# Substitutions in a two-helix minibinder against HpaR

The binder covered a largely helical surface of HpaR, the homoprotocatechuate degradation operon regulator from Pandoraea. This surface combined hydrophobic helix faces with acidic side chains and adjoining loops. All structures and outcomes here came from computation, and none was measured at the bench.

Target sequence: MGTALRSHAWEGAALAGLTPTQGEILTLLLMRGVPMRLGEIAEDAALTSATVSEAVSTLENKGLVEKRRDANDGRALALRLTARGKTAAKKASQWPNFLTSASDSLGEKEGAQLYRSLVKMIFMMQERGDMPPQRMCLTCSHFEVSARGKAQYHCNHFNVTYDDSRLPLDCNAHEGADIVTQRRVWKLYSKT

Starting 64-residue binder: MRRRERRDMLYRNLYRPYSRLLYFDFDSDPDPDPDSEGYRRALRRYYYYFIEFLAAVLQFRLAR

In silico complex, binder last:
């Protein structure tokens, strides 16, 4: 699976000529569809301001993004895609069909169970220190689990109740929970 | 949560691990020798992003 993904991605990446950070920024700008300031890009992408500034400079030199003044604040600059940037962003955001096609062979219930299992594996790798923490609900102080009857998973920040197989992988509003809270959440989540 | 914010979060959850895999640079670790500890750390990170990407594909499909 990894070899097939890398082989397919190499052909697309070579044509796009982008670094990972540059591709992320273009894709983010494409999805938002409105100009974004450097600080907004850094926050959404979980990147430092220096990293974003360097990547944006390069993208601007390549003619893929341009700075635009805010109509209400002439000193505020925001970034938007050029026409060439939109083309590059669309190419950079294409998914490998082999993986999506394979995932379509799973029924909804089977796919949900597989997703839930992958969430548990991701959490364990982060807890063991194998990877940097992600902004997952399982480690978030806004995330609440009730054990009354069937476990209920609720985000107090967005006021949303989640199915246990549909928790977001990464959230901008994430705030780290203490270790006691995380252990309690994990005990309940891993049981179901 | 607003529909736009939720949609943006789902797309970001998919594009970030995809981009990290697509442009993964084994040379960003100190030693690219396949038998070295640095290479093994890079390989673990690569497979971790692959697991994240697979999860993101499933998350995106299930959200429809």
């Amino acid at each position: 699976m990894g070899t097939a993904l890398r082989s397919h991605a190499w052909e697309g990446a070579a044509l796009a000529g982008l670094t990972p950070t540059q591709g992320e920024i273009l894709t983010l700008l494409l999805m938002r569809g409105v100009p974004m300031r450097l600080g907004e890009i850094a926050e959404d992408a979980a990147l430092t301001s220096a990293t974003v500034s360097e990547a944006v400079s390069t993208l601007e030199n390549k003619g893929l993004v341009e700075k635009r003044r805010d109509a209400n604040d002439g000193r505020a600059l925001a970034l938007r895609l050029t026409a060439r940037g939109k083309t590059a962003a669309k190419k950079a955001s294409q998914w490998p069909n082999f993986l999506t096609s394979a995932s379509d062979s799973l029924g909804e219930k089977e796919g949900a169970q597989l997703y839930r299992s992958l969430v548990k594996m991701i959490f364990m790798m982060q807890e063991r220190g194998d990877m940097p923490p992600q902004r997952m609900c399982l480690t978030c102080s806004h995330f609440e689990v009730s054990a009354r009857g069937k476990a209920q998973y609720h985000c107090n920040h967005f006021n949303v109740t989640y199915d246990d197989s549909r928790l977001p992988l990464d959230c901008n509003a994430h705030e780290g929970a203490d270790i006691v809270t995380q252990r309690r959440v994990w005990k309940l989540y891993s049981k179901t | 949560m607003r529909r736009r914010e939720r949609r943006d979060m789902l797309y970001r959850n998919l594009y970030r691990p995809y981009s990290r895999l697509l442009y993964f640079d084994f040379d960003s670790d100190p030693d690219p020798d396949p038998d070295s500890e640095g290479y093994r750390r890079a390989l673990r990170r690569y497979y971790y992003y692959f697991i994240e990407f697979l999860a993101a594909v499933l998350q995106f499909r299930l959200a429809r």

## Step 1: Y46D

Y46D, in the binder's second helix, came out behind the starting design in the prediction. Tyr46 had only grazed the target's Gly2 and Arg6, yet with aspartate the complex could not be modelled reliably. Such faint contacts did not explain the setback.

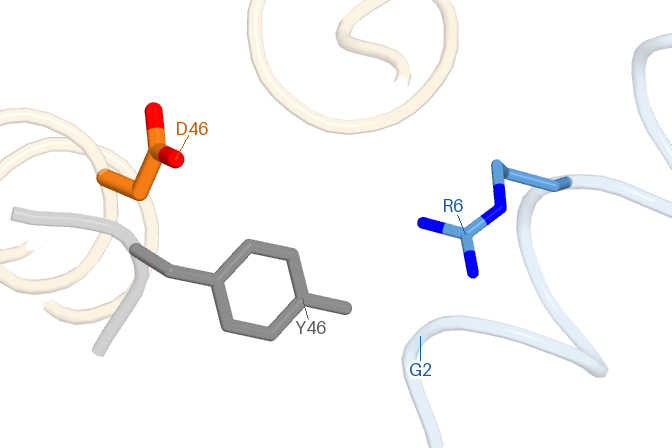
Y46D near the target's Gly2 and Arg6, with the old side chain gray, the new one orange and target residues blue. Only one of the repeated predictions is pictured each time, with dashes for its possible hydrogen bonds; some don't hold up in repeat predictions, and the text doesn't count them.

## Step 2: Y18F

Removing a hydroxyl from the first helix with Y18F was predicted to diminish binding. Tyr18 had rested against the target's Trp95 and Pro96, whereas phenylalanine kept Trp95 but traded Pro96 for Ala9. The binder's Asp8 also lost its salt bridge to the target's Arg32. The hydroxyl may have helped seat the ring.

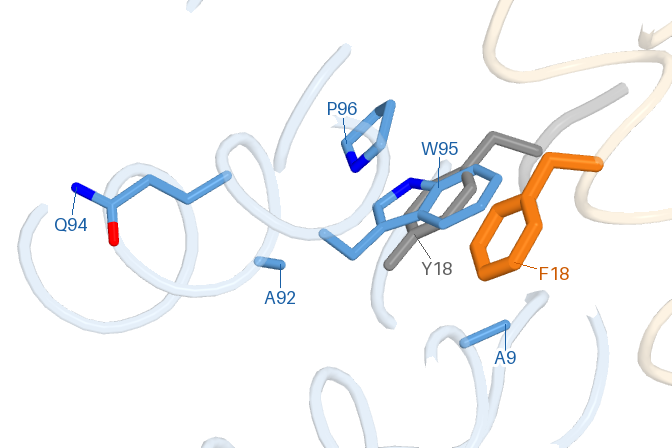
Y18F with the target's Ala9, Ala92, Gln94, Trp95 and Pro96.

## Step 3: L21S and I51V

L21S and I51V, one in each helix, together fell behind the starting design in the prediction. Leu21 had brushed the target's Arg6, while Ile51 had lain against its Ile122 and Met125. The variant had no dependable placement. Both substitutions removed hydrophobic bulk, but their effects could not be separated.

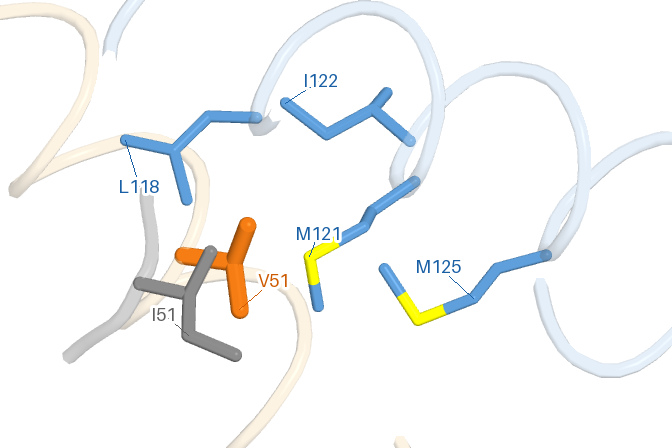
I51V with the target's Leu118, Met121, Ile122 and Met125.

## Step 4: E52V

E52V, in the second helix, was predicted to boost binding. Glutamate had hydrogen-bonded to the target's Gln134; valine instead nestled against both Gln134 and Ile122. The binder's Tyr48 gained a hydrogen bond to the backbone of the target's Pro132, although some neighboring packing was lost. A small nonpolar group probably suited this partly hydrophobic site better than a charge, which is costly to bury. The variant became the best design so far.

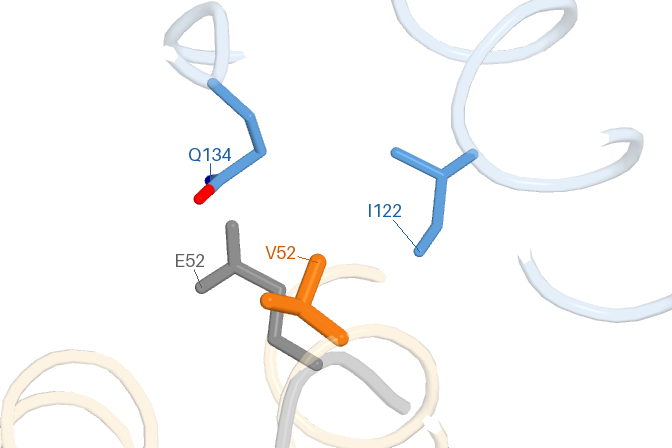
E52V with the target's Ile122 and Gln134.

## Step 5: Y11K and L58I

The pair Y11K and L58I came out ahead of the E52V design in the prediction. In the first helix, Tyr11 had leaned on the target's Met31, while lysine found no lasting partner. In the second, isoleucine kept leucine's contacts with the target's Leu114 and Tyr115 and added Gly111. The binder's Arg6 also gained a hydrogen bond to the backbone of the target's Arg166.

A closer fit at position 58 was plausible, but neither substitution was tried alone. Both joined E52V in the best design so far.

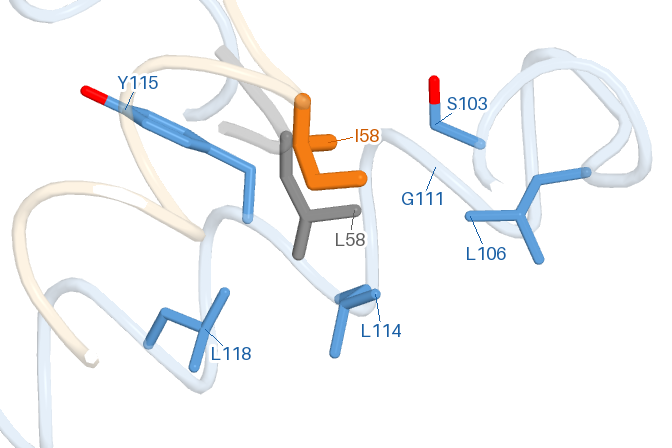
L58I with the target's Ser103, Leu106, Gly111, Leu114, Tyr115 and Leu118.

## Step 6: E5R

The charge reversal E5R, early in the first helix, left the design behind the best so far in the prediction. Glutamate had only skimmed the target's Phe158, and arginine made no persistent contact. The interface offered little explanation, though another positive charge in this arginine-rich stretch might have destabilized the helix.

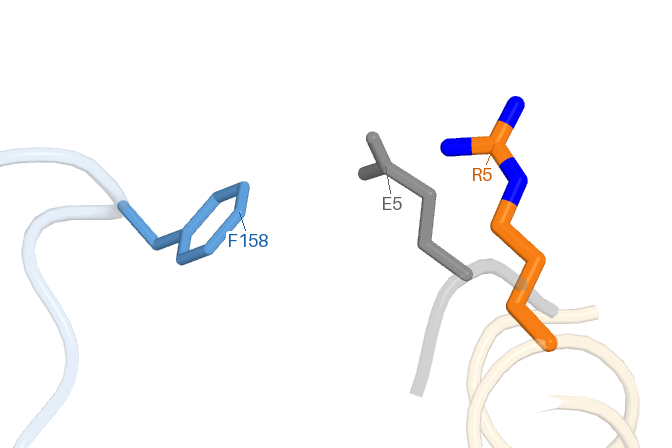
E5R near the target's Phe158.

## Step 7: D27I

With D27I, predicted binding stayed about level. In the loop between the binder's helices, aspartate had lacked a stable target partner, and isoleucine merely brushed the target's Trp10. The position seemed too peripheral for added hydrophobicity to help, and Asp27 stayed.

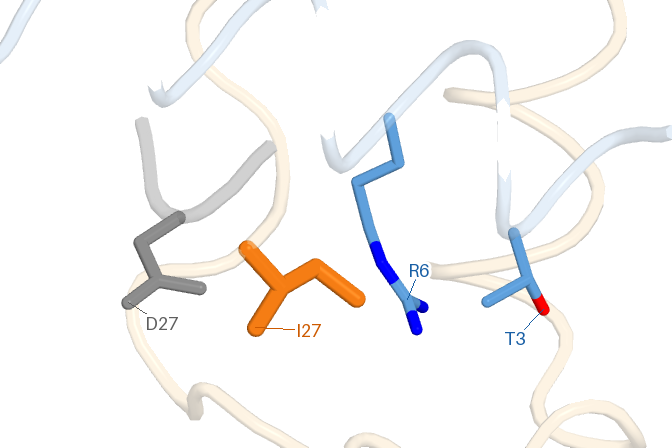
D27I near the target's Thr3 and Arg6.

## Step 8: V57R

V57R, in the second helix, made no appreciable difference to the prediction. Valine had sat against the target's Leu99 and Thr100. Arginine kept Thr100 and formed a salt bridge with Asp104, but gave up Leu99, and the binder's Ile58 lost the target's Tyr115. The electrostatic gain may have been offset by lost packing, and Val57 remained.

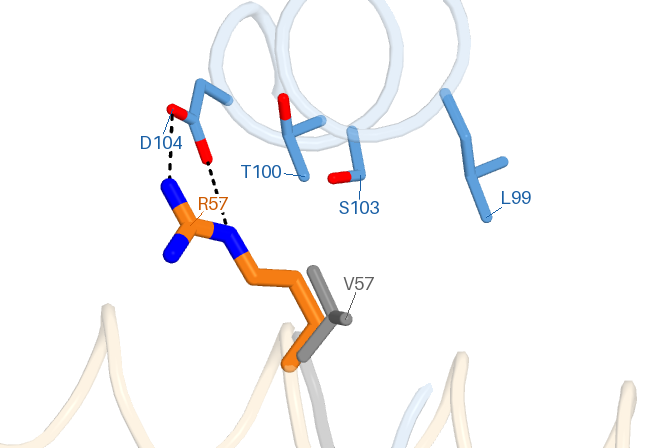
V57R with the target's Leu99, Thr100, Ser103 and Asp104.

## Step 9: L21Y

L21Y, in the first helix, was predicted to diminish binding sharply. Leucine had just reached the target's Trp95, and tyrosine only grazed its Arg6. Nearby, the binder's Leu22 and Tyr23 came away from the target's Ala92 and Leu18, respectively. Since the serine-containing variant had also fallen behind, leucine may have supported the local structure, though its own slight contact could not explain so large a loss.

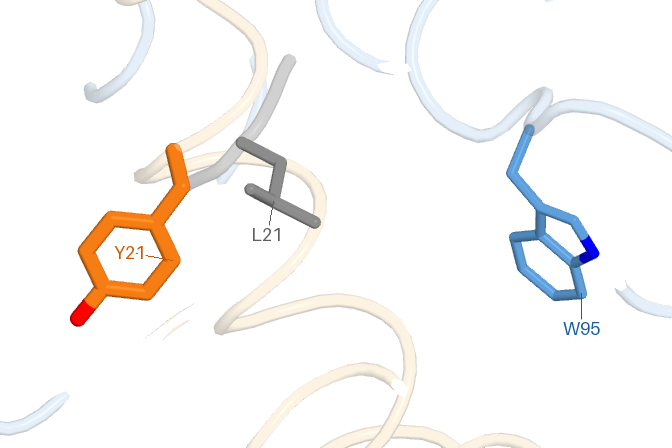
L21Y near the target's Trp95.

## Step 10: Y18S and L22Y

Y18S and L22Y, both in the first helix, came out far behind the best design so far in the prediction. Tyr18 had been hydrogen-bonding to the backbone of the target's Ala92 and Ser93 while lying against Ser93, Trp95 and Pro96. Serine held none of these. Position 22 moved from the target's Ala92 to Trp10 and Pro20, and the whole binder shifted. Losing the Tyr18 anchor was a likely cause, though this pair alone could not establish it.

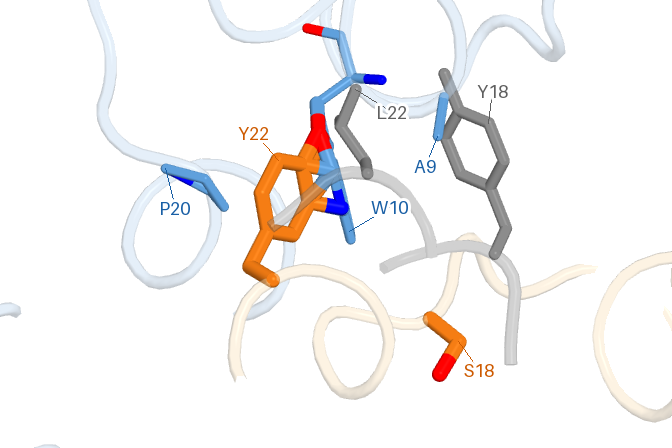
L22Y in the Y18S/L22Y variant, with the old binder overlaid on the new pose, beside the target's Ala9, Trp10 and Pro20.

## Step 11: R20K and A56Q

Together, R20K and A56Q were predicted to diminish binding. In the first helix, lysine preserved arginine's salt bridge with the target's Glu24. In the second, glutamine pressed against the target's Leu169, which alanine had scarcely reached, while the binder's Asn13 lost its packing there. Crowding was possible, but a cost from lysine could not be excluded.

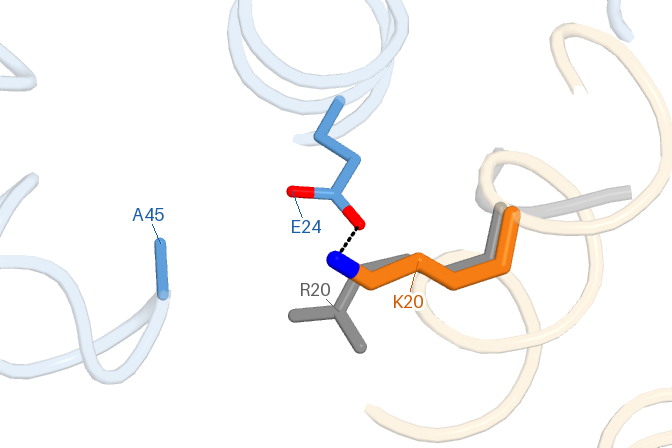
R20K with the target's Glu24 and Ala45.

## Step 12: L22D and A56F

The prediction placed L22D with A56F behind the best design so far. Aspartate met the target's Pro20 in place of leucine's partner, Ala92. Phenylalanine spread over the target's Leu169 and Asp170, and the binder's Asn13 stopped packing against both. This echoed the glutamine variant, suggesting that bulk at position 56 competed with Asn13, although the new negative charge might also have contributed.

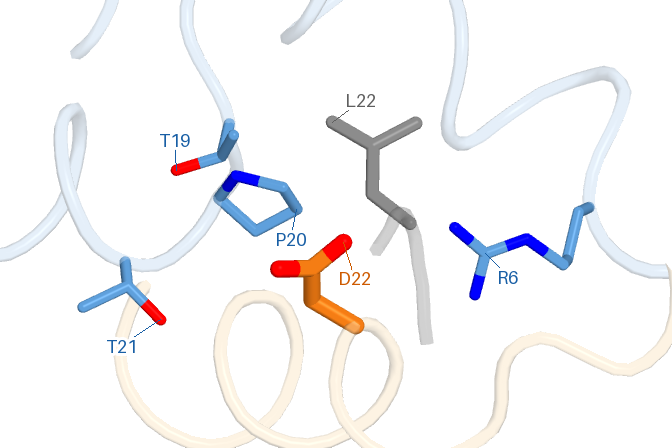
L22D, with the old binder overlaid on the new pose, beside the target's Arg6, Thr19, Pro20 and Thr21.

## Step 13: L22K and Q59E

L22K and Q59E left predicted binding essentially unchanged. Lysine exchanged leucine's contact with the target's Ala92 for a hydrogen bond to the Lys91 backbone. In the second helix, Gln59 had hydrogen-bonded to the target's Tyr115 and the backbone of Ser165, Arg166 and Leu167. Glutamate, lacking the amide donor, lost these bonds but stayed against Tyr115 and bonded to the Leu169 backbone. Gains and losses may have balanced, and neither substitution was kept.

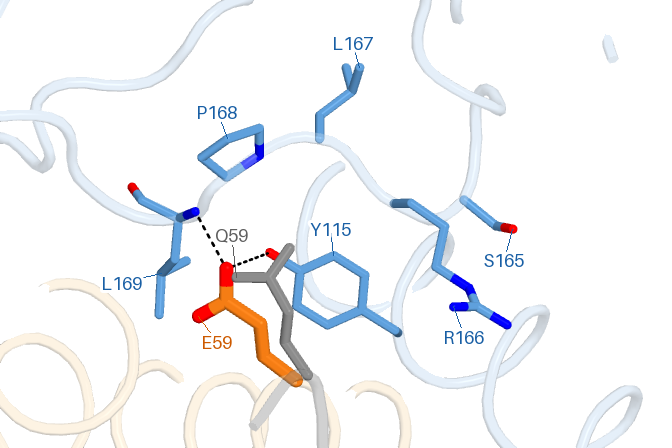
Q59E with the target's Tyr115 and Ser165 through Leu169.

## Step 14: L22Y

L22Y alone came out about even with the best design so far in the prediction and was not retained. Tyrosine kept the target's Ala92, added Ala9 and Gly12, and hydrogen-bonded to the Gly12 backbone, all without evident benefit. This tolerance pointed to Y18S as the main liability in step 10.

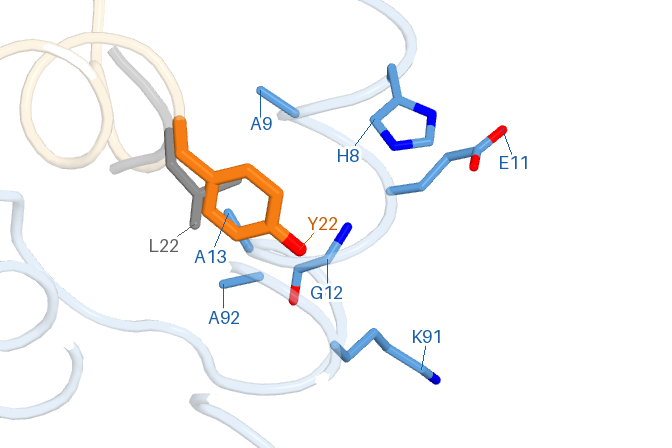
L22Y with the target's His8, Ala9, Glu11, Gly12, Ala13, Lys91 and Ala92.

## Step 15: R61K

Predicted binding hardly moved with R61K, near the end of the second helix. Arginine had formed a salt bridge with the target's Asp104 and hydrogen bonds to the Ser103 and Leu106 backbone. Lysine kept the Leu106 bond and lay against Ser103 and Leu106, which apparently sufficed without the salt bridge. Arg61 stayed.

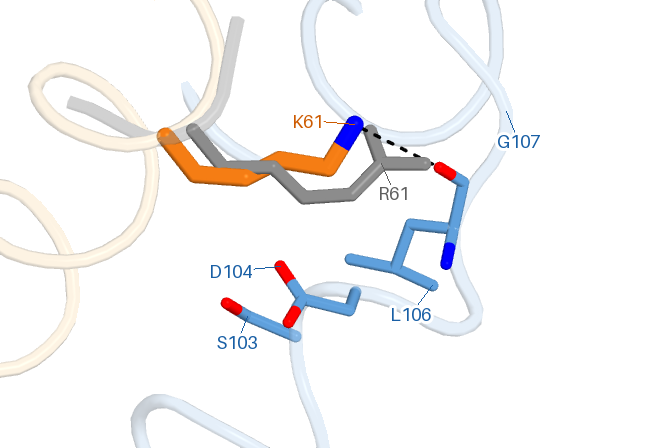
R61K with the target's Ser103, Asp104, Leu106 and Gly107.

## The final design

The best design overall carried Y11K, E52V and L58I. It came out far ahead of the start in the prediction, with a confidently modelled interface.

Final sequence: MRRRERRDMLKRNLYRPYSRLLYFDFDSDPDPDPDSEGYRRALRRYYYYFIVFLAAVIQFRLAR

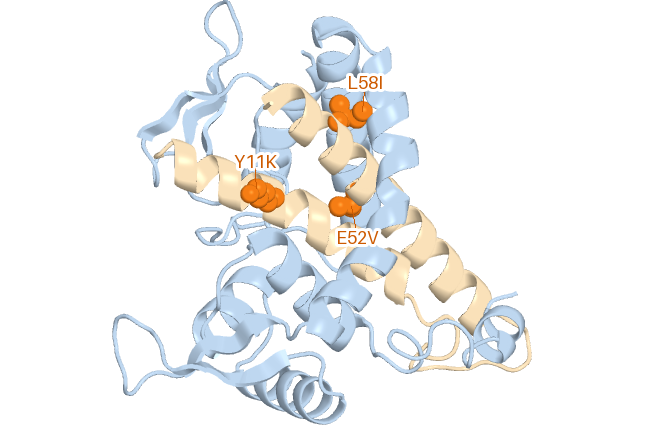
The final complex, with the target pale blue, the binder pale orange and side chains that differ from the start as orange spheres.

## What this target wants from a binder

The predictions favored a nonpolar face on the binder's second helix. Ile51, Val52, Phe53, Leu54, Ala55 and Ile58 covered the target's Trp95, Leu99, Leu114, Tyr115, Leu118 and Ile122, with the binder's Tyr48 adding packing and hydrogen bonds beside them. The clearest gain came from valine replacing glutamate at position 52. Isoleucine at 58 was favored only in combination with Lys11.

On the binder's first helix, the predictions favored tyrosine at 18, offering a ring to the target's Trp95 and Pro96 and a hydroxyl to nearby backbone, and leucine at 21. The binder's Arg16 and Arg20 paired with the target's Glu24, and its Asn13 bonded to the Leu169 and Asp170 backbone.

The models argued against removing Tyr18's ring or hydroxyl, and against aspartate at binder position 46, tyrosine at 21 or arginine at 5. Bulk at 56 was also suspect, though tested only in pairs. Binder positions 22, 27, 57 and 61 tolerated some replacements, but new contacts there brought no predicted gain in binding.